Scientist: The target is restriction endonuclease subunit R from Cytophagia, possibly one domain of it: MAYTDYKNLGMVVKEYHLKVTNEYFLIDIPFVPATEWLKEEIKFAFEQGLYRVSEIAIGEQLIYPVLKEVWKSHFLKDYLLWSHTTFVVNATLSGTPDYILAKRTDYDNAAVGIPVLVMIEAKKDNFEEGWGQCAAEMVASQKANESTNTKVHGIVSNGEKWEFAYLQDSVFTKNIAFIDILDTDRLYSAIHAILAQQ

The starting minibinder is: SESDRSLLRWVESKVDDMEAQIGGVEAMRAAGIELTPEIRAMLRFFDALLEVMQTLLEGMPPSDDPDIRARREELLRRIAAARRRARAL

In silico complex, binder last:
């Protein structure tokens, strides 16, 4: 199976024997304001409206700029942000996640490093399918990390609505609230907090 | 026009999302779970976003298309109801 064969969270939960819980785990996080550059980039994307044409455009114009700005500004020496890079663990856990945040390694950025810490999937409007794919990638990350105790976070977004989860041991914890990109400082702070905890 | 339909679709998506979030908090309170100050701040952001949506719809010029007029009025009713629900929490 490929990651895209997992059409909903339930398929991953059943196959990998996960327990699902729901929590507000992104409240009470330190405030880290988004940069003015990022706010202007988001404003421009909304003014032109071109991101609406495809998942690729959503990724390029709304999702990647947010991820890049947090990464570049605060975590450049700790992580690498990979885009559309094939990630294979076995025959059933294989494919191309949209974005991966993983620790830097000594391998001159030739391959995705270990541990893999965040999997990010862009979807136009099918969040059910997005979570199926993202959860499978999070399970694959646990296997690649050879650790179930290390948290692996997942993000599913259509550029505007951002949903969050983490997998630790066999427990998949979904954040009850989403964050809207128009709440830019809170979104920026949430991603910063996820990366700072690792 | 297509511009009007695109705006209505975008507003509807935001309203759908806000209604779902408010409903989740309503279920939490109904189950006896105390609403924290952070959850109450989140509800205030939802109300502010709904106000922006309301303003955008109220600013639409009159449309000759009865389907567009009906969708606009329905969304305005949903926004008003969602804002009342959020404020009641």
């Amino acid at each position: 199976m490929a990651y895209t064969d997992y059409k909903n969270l339930g398929m991953v939960v059943k196959e990998y024997h996960l327990k699902v819980t729901n929590e507000y785990f992104l409240i009470d996080i330190p405030f880290v304001p988004a940069t003015e550059w990022l706010k202007e980039e988001i404003k421009f994307a909304f003014e032109q409206g071109l991101y609406r044409v495809s998942e690729i455009a959503i990724g390029e114009q709304l999702i990647y700029p947010v991820l890049k700005e947090v990464w570049k500004s605060h975590f450049l020496k700790d992580y690498l942000l990979w885009s559309h890079t094939t990630f294979v663990v076995n025959a059933t856990l294989s494919g191309t996640p949209d974005y991966i945040l993983a620790k830097r390694t000594d391998y001159d950025n030739a391959a995705v490093g270990i541990p893999v810490l965040v999997m990010i999937e862009a979807k136009k409007d099918n969040f059910e399918e997005g979570w199926g794919q993202c959860a499978a990638e999070m399970v694959a990350s646990q296997k690649a990390n050879e650790s179930t105790n290390t948290k692996v976070h997942g993000i599913v977004s259509n550029g505007e609505k951002w949903e969050f989860a983490y997998l630790q041991d066999s427990v998949f914890t979904k954040n009850i609230a989403f964050i809207d990109i128009l709440d830019t400082d809170r979104l920026y702070s949430a991603i910063h907090a996820i990366l700072a905890q690792q | 026009s297509e511009s009007d339909r695109s705006l209505l679709r975008w507003v509807e998506s935001k309203v759908d999302d806000m209604e779902a979030q408010i409903g989740g908090v309503e279920a939490m309170r109904a189950a006896g779970i105390e609403l924290t100050p952070e959850i109450r701040a989140m509800l205030r952001f939802f109300d502010a976003l709904l106000e922006v949506m309301q303003t955008l719809l109220e600013g639409m010029p009159p449309s000759d298309d009865p389907d567009i007029r009906a969708r606009r009025e329905e969304l305005l009713r949903r926004i008003a109801a969602a804002r009342r629900r959020a404020r009641a929490l």

All structures and binding changes here are predictions, not measurements.

Binder Phe45, on helix 2, rests against target Asp183. Is Phe45 to Tyr likely to make the binder stickier?

Colleague: No, likely less sticky. No reliable pose emerges, but the added hydroxyl may be awkward to accommodate there.

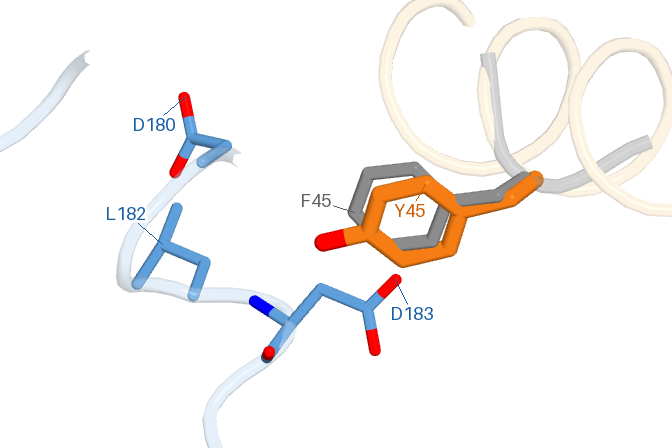
Phe45 to Tyr, overlaid on the earlier pose near target Asp180, Leu182 and Asp183, with the old side chain gray, the new orange and target residues blue. In every panel, a dashed line is a polar contact in that particular model; the text counts only contacts that most of the models share.

Scientist: Is predicted binding impaired by Phe45 to Thr?

Colleague: Yes, impaired, again with an uncertain pose. Both replacements are more polar, suggesting a preference for a plain hydrophobic ring.

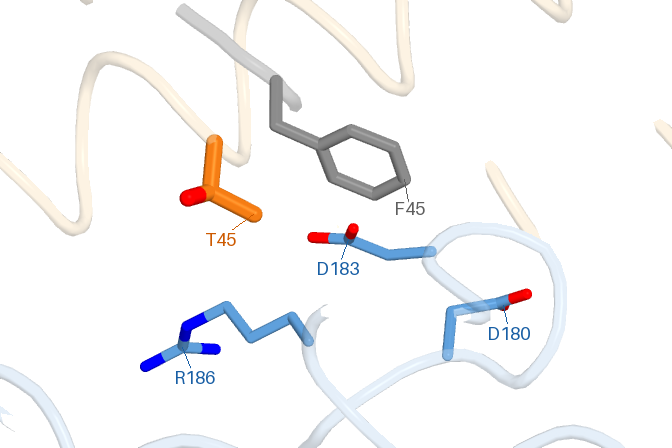
Phe45 to Thr near target Asp180, Asp183 and Arg186.

Scientist: On binder helix 2, Glu38 lies against target Ile27 and the like-charged Asp28, Ile39 has no steady partner, and Leu49 grazes target Asp180 and Leu182. How do Glu38 to Pro, Ile39 to Val and Leu49 to Phe look together?

Colleague: Unremarkable, with predicted binding about unchanged and no trustworthy pose to explain it. The starting design remains the incumbent.

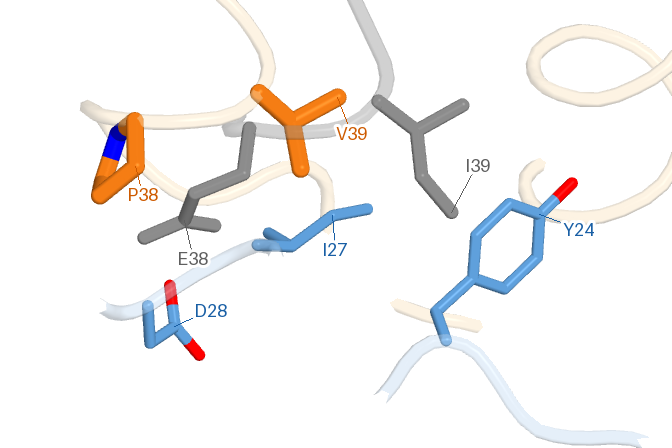
Glu38 to Pro and Ile39 to Val near target Tyr24, Ile27 and Asp28.

Scientist: Binder Met18, on helix 1, contacts target Phe178. Quick sanity check on Met18 to Leu: predicted gain, loss or wash?

Colleague: Loss. The pose is uncertain, though branched leucine may fit that ring less readily than flexible methionine.

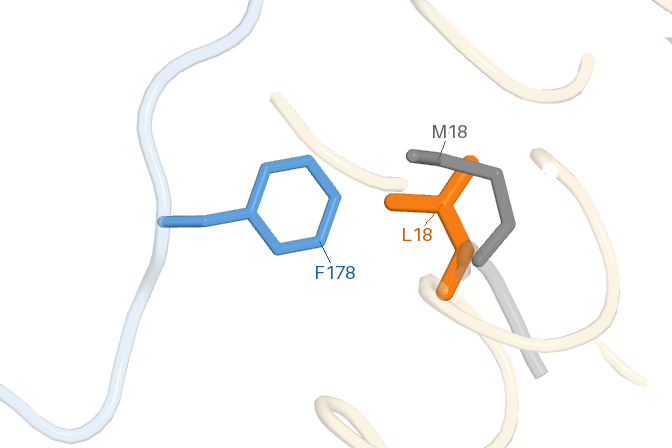
Met18 to Leu beside target Phe178.

Scientist: Binder Gln21 also leans on that ring. Tighter or looser after Gln21 to Glu?

Colleague: Looser, the prediction says, with no dependable pose. A negative charge may be unwelcome against an aromatic face.

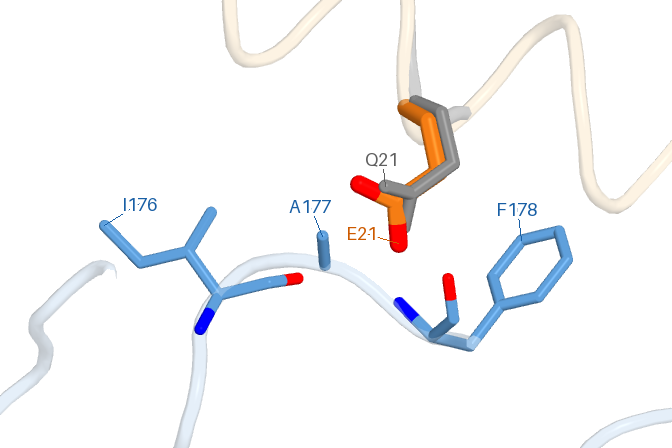
Gln21 to Glu, overlaid on the earlier pose near target Ile176, Ala177 and Phe178.

Scientist: Binder Met28, on helix 1, sits against target Tyr24. Is Met28 to Leu likely to make it stickier?

Colleague: Yes, likely much stickier, and this becomes the incumbent. Leucine keeps that contact, while binder Met18 leaves target Phe178. Perhaps the less flexible side chain costs less to settle against the tyrosine.

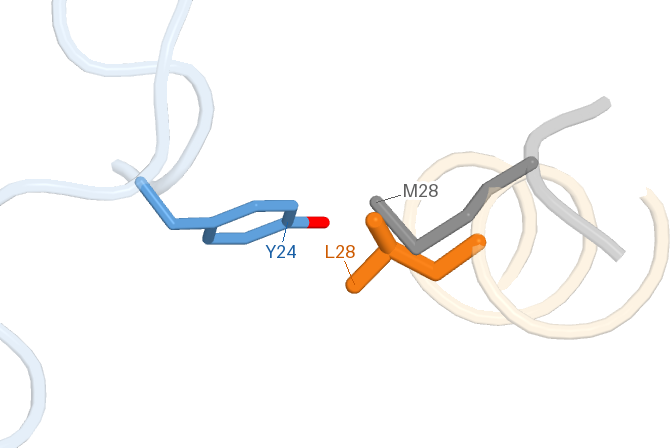
Met28 to Leu beside target Tyr24.

Scientist: Binder Trp10 hydrogen-bonds to target Glu160 and touches Leu182. Binder Gln21 meets target Phe178's ring and backbone, and binder Glu38 touches target Ile27. Is binding impaired by Trp10 to Tyr, Gln21 to Trp and Glu38 to Leu?

Colleague: Yes, predicted binding is badly impaired, and the pose is unresolved. Lost hydrogen bonds or crowding could contribute, but no one mutation can be blamed.

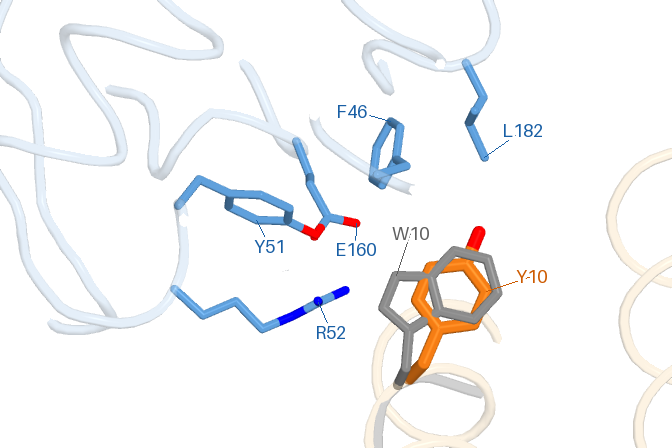
Trp10 to Tyr, overlaid on the earlier pose near target Arg52, Glu160 and Leu182.

Scientist: Binder Ile39 now touches target Ile27. How does Ile39 to Val look alone?

Colleague: Poor; predicted binding deteriorates. Valine keeps the contact, and binder Met18 and Gln21 pick up target Phe178 and Ala177 respectively, so the contacts don't explain the decline.

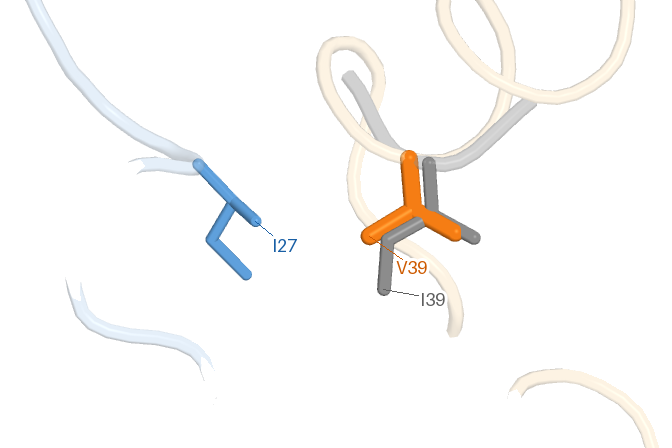
Ile39 to Val beside target Ile27.

Scientist: Binder Leu28 rests on target Tyr24. Leu28 to Gly: gain, loss or wash?

Colleague: A predicted loss. Glycine has no steady contact, probably leaving the tyrosine uncovered, and it may also loosen the helix.

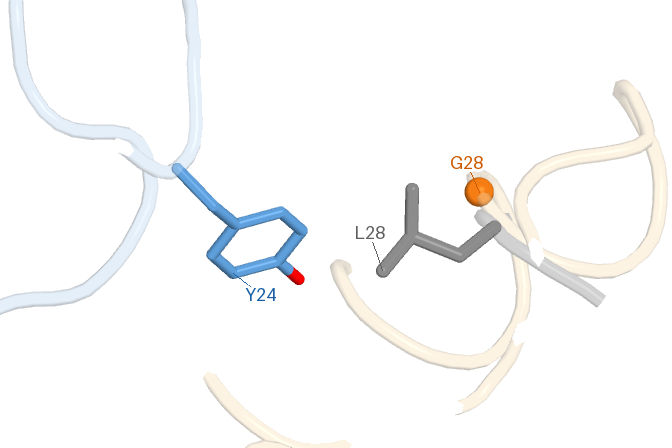
Leu28 to Gly beside target Tyr24.

Scientist: The backbone of binder Gly24, on helix 1, hydrogen-bonds to target Tyr24. Tighter or looser after Gly24 to Ile?

Colleague: Much tighter in the prediction, so it takes over as incumbent. Isoleucine loses that bond and only brushes target Ile176. Elsewhere, binder Asp17 settles against target Lys161 and away from Asp180, binder Gln21 reaches target Ala177, and binder Glu38 bonds to target Asp28's backbone. Binder Ile39 and Met42 release target Ile27 and Arg186. Replacing glycine may steady the helix and reseat the interface.

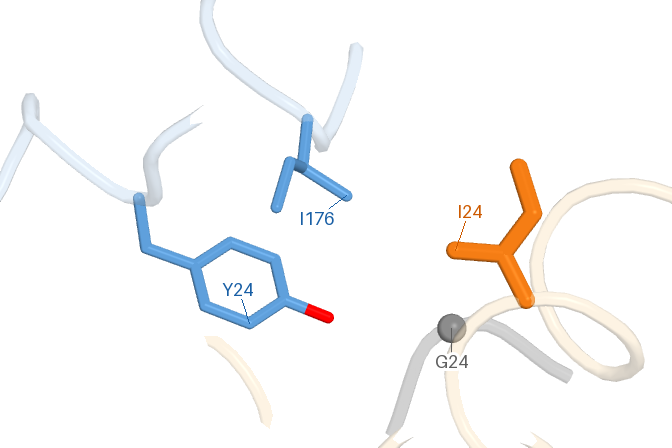
Gly24 to Ile near target Tyr24 and Ile176.

Scientist: Binder Lys14, on helix 1, forms salt bridges with target Glu160 and Asp180. Is Lys14 to Gln likely to make it stickier?

Colleague: No, likely far less sticky, with no convincing pose. Neutral glutamine presumably cannot replace a positive charge between those acids.

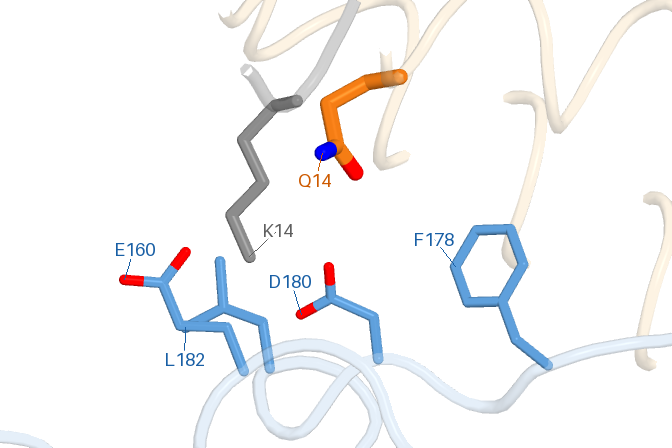
Lys14 to Gln near target Glu160, Phe178, Asp180 and Leu182.

Scientist: Binder Ala41, on helix 2, just reaches target Arg186. Is predicted binding impaired by Ala41 to Lys?

Colleague: Yes, severely. Lysine finds no steady partner, binder Glu38 loses target Ile27 and Asp28, and binder Asp17 nears the like-charged target Asp180. A long, positive side chain probably suits the neighboring arginine poorly.

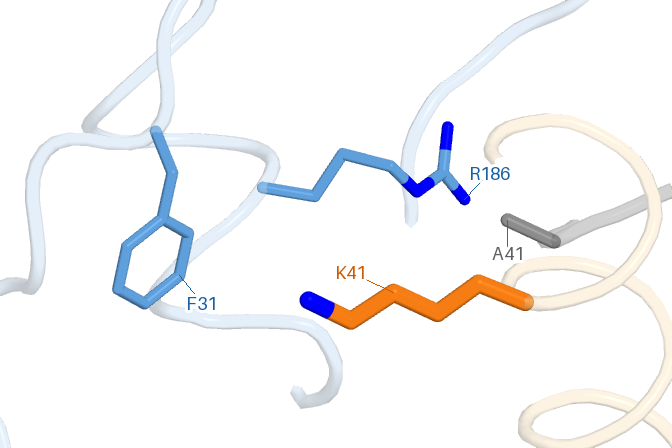
Ala41 to Lys near target Phe31 and Arg186.

Scientist: Binder Val25 grazes target Tyr24, binder Ile39 now rests on it, and binder Ala86, on helix 3, has no steady target contact. How do Val25 to Ala, Ile39 to Val and Ala86 to Val look?

Colleague: Promising: predicted binding improves, and the incumbent gains all three. Their own contacts stay similar, while binder Ala41 settles on target Arg186 and binder Gln21 loses target Ala177 and its bond to Phe178's backbone. The credit can't be divided, and Val39 alone fared worse in an earlier background.

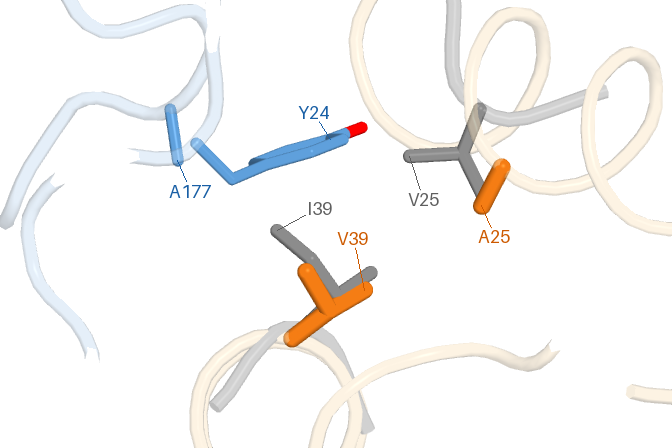
Ile39 to Val and Val25 to Ala near target Tyr24 and Ala177.

Scientist: Binder Asp17, on helix 1, forms a salt bridge with target Lys161 and touches Phe178. Asp17 to Tyr: gain, loss or wash?

Colleague: Loss, as modelled. The binder adopts another pose, with tyrosine against target Asp180 and Leu182. The salt bridge probably helped hold the original placement.

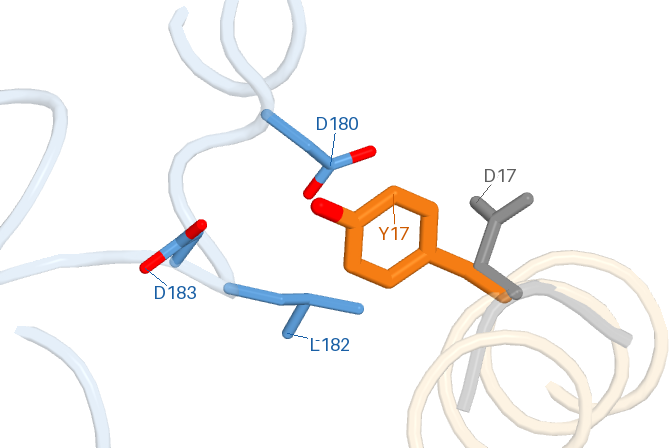
Asp17 to Tyr near target Asp180, Leu182 and Asp183, with the old binder overlaid on the new pose.

Scientist: Binder Arg5 and the loop residue Leu35 lack steady target contacts, while binder Met42 skims target Ala177, Phe178 and Arg186. Tighter or looser after Arg5 to Glu, Leu35 to Pro and Met42 to Lys?

Colleague: Predicted looser. The pose changes, and of the three only Lys42 reaches the target, brushing Asp183. Its charge might disturb the fit, but so might either other mutation.

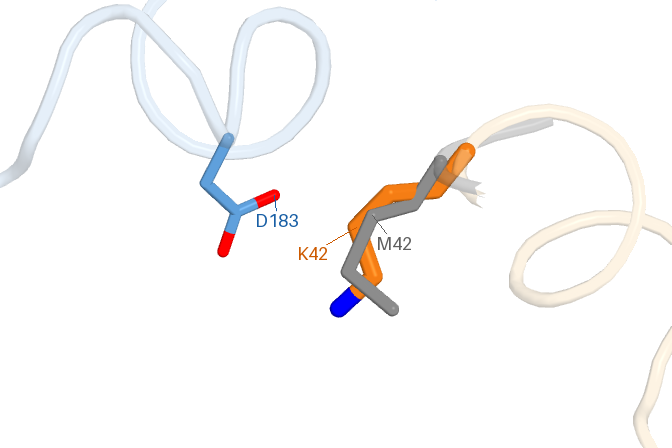
Met42 to Lys near target Asp183, with the old binder overlaid on the new pose.

Scientist: Binder Asp17 pairs with target Lys161, binder Leu28 covers target Tyr24, and binder Phe45 spans target Asp180, Leu182 and Asp183. Are Asp17 to Thr, Leu28 to Phe and Phe45 to Tyr likely to make it stickier?

Colleague: No, likely far less sticky, and the pose is unreliable. Threonine lacks the charge for a salt bridge, and Tyr45 was unfavorable earlier, but the effects aren't separable.

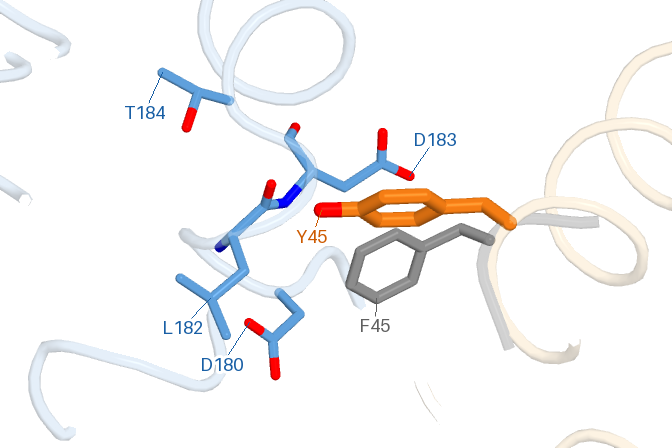
Phe45 to Tyr, overlaid on the earlier pose near target Asp180, Leu182, Asp183 and Thr184.

Scientist: Binder Leu49 lightly touches target Leu182. Is predicted binding impaired by Leu49 to Tyr?

Colleague: No, it's about preserved, and the incumbent stays. Tyrosine lies against target Asp180 and Leu182, so there seems to be room for a ring, but little reward.

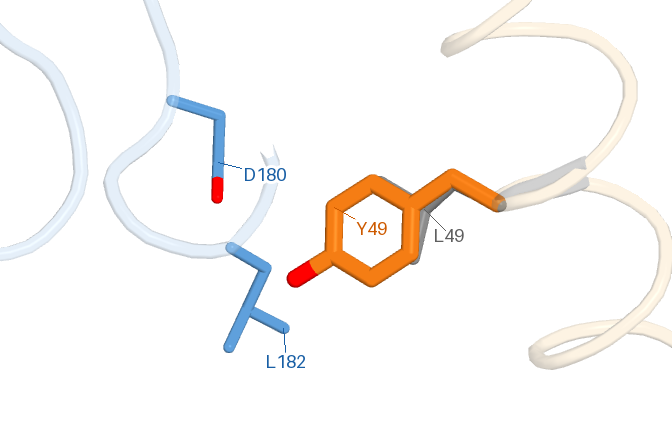
Leu49 to Tyr near target Asp180 and Leu182.

Scientist: Which design comes out best overall?

Colleague: The one combining Gly24 to Ile, Val25 to Ala, Met28 to Leu, Ile39 to Val and Ala86 to Val. It has a confidently modelled interface and far better predicted binding than the start: SESDRSLLRWVESKVDDMEAQIGIAEALRAAGIELTPEVRAMLRFFDALLEVMQTLLEGMPPSDDPDIRARREELLRRIAAARRRVRAL

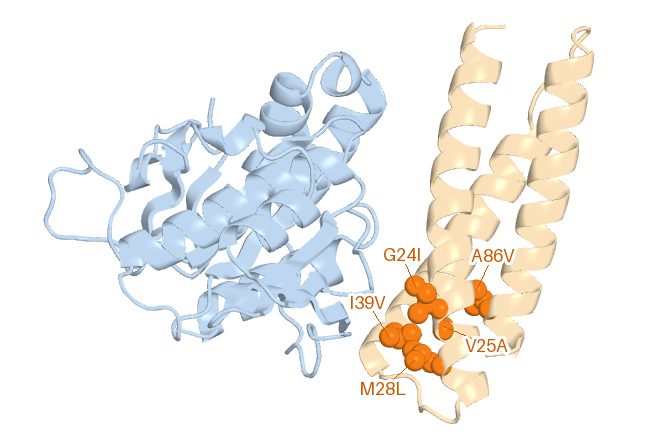
The final complex, with the target pale blue, the binder pale orange and side chains that differ from the start as orange spheres.

Scientist: What does this target want from a binder?

Colleague: The predictions favor complementary charges beside hydrophobic packing, mostly against target loops. On binder helix 1, keep positive Lys14 between target Glu160 and Asp180, negative Asp17 by target Lys161, and neutral Gln21 against target Phe178. The largest gains come from aliphatic side chains: binder Leu28 on target Tyr24 and binder Ile24 by target Ile176.

On binder helix 2, they favor Phe45's plain ring over target Asp180, Leu182 and Asp183, and small Ala41 beside target Arg186. Binder Trp10 and Glu38 contribute hydrogen bonds, and binder Phe46 contacts target Phe178, though none is tested alone.

The predictions argue against removing the salt bridges or giving the binder Leu18, Glu21, Gly28, Lys41 or a hydroxyl-bearing residue at position 45.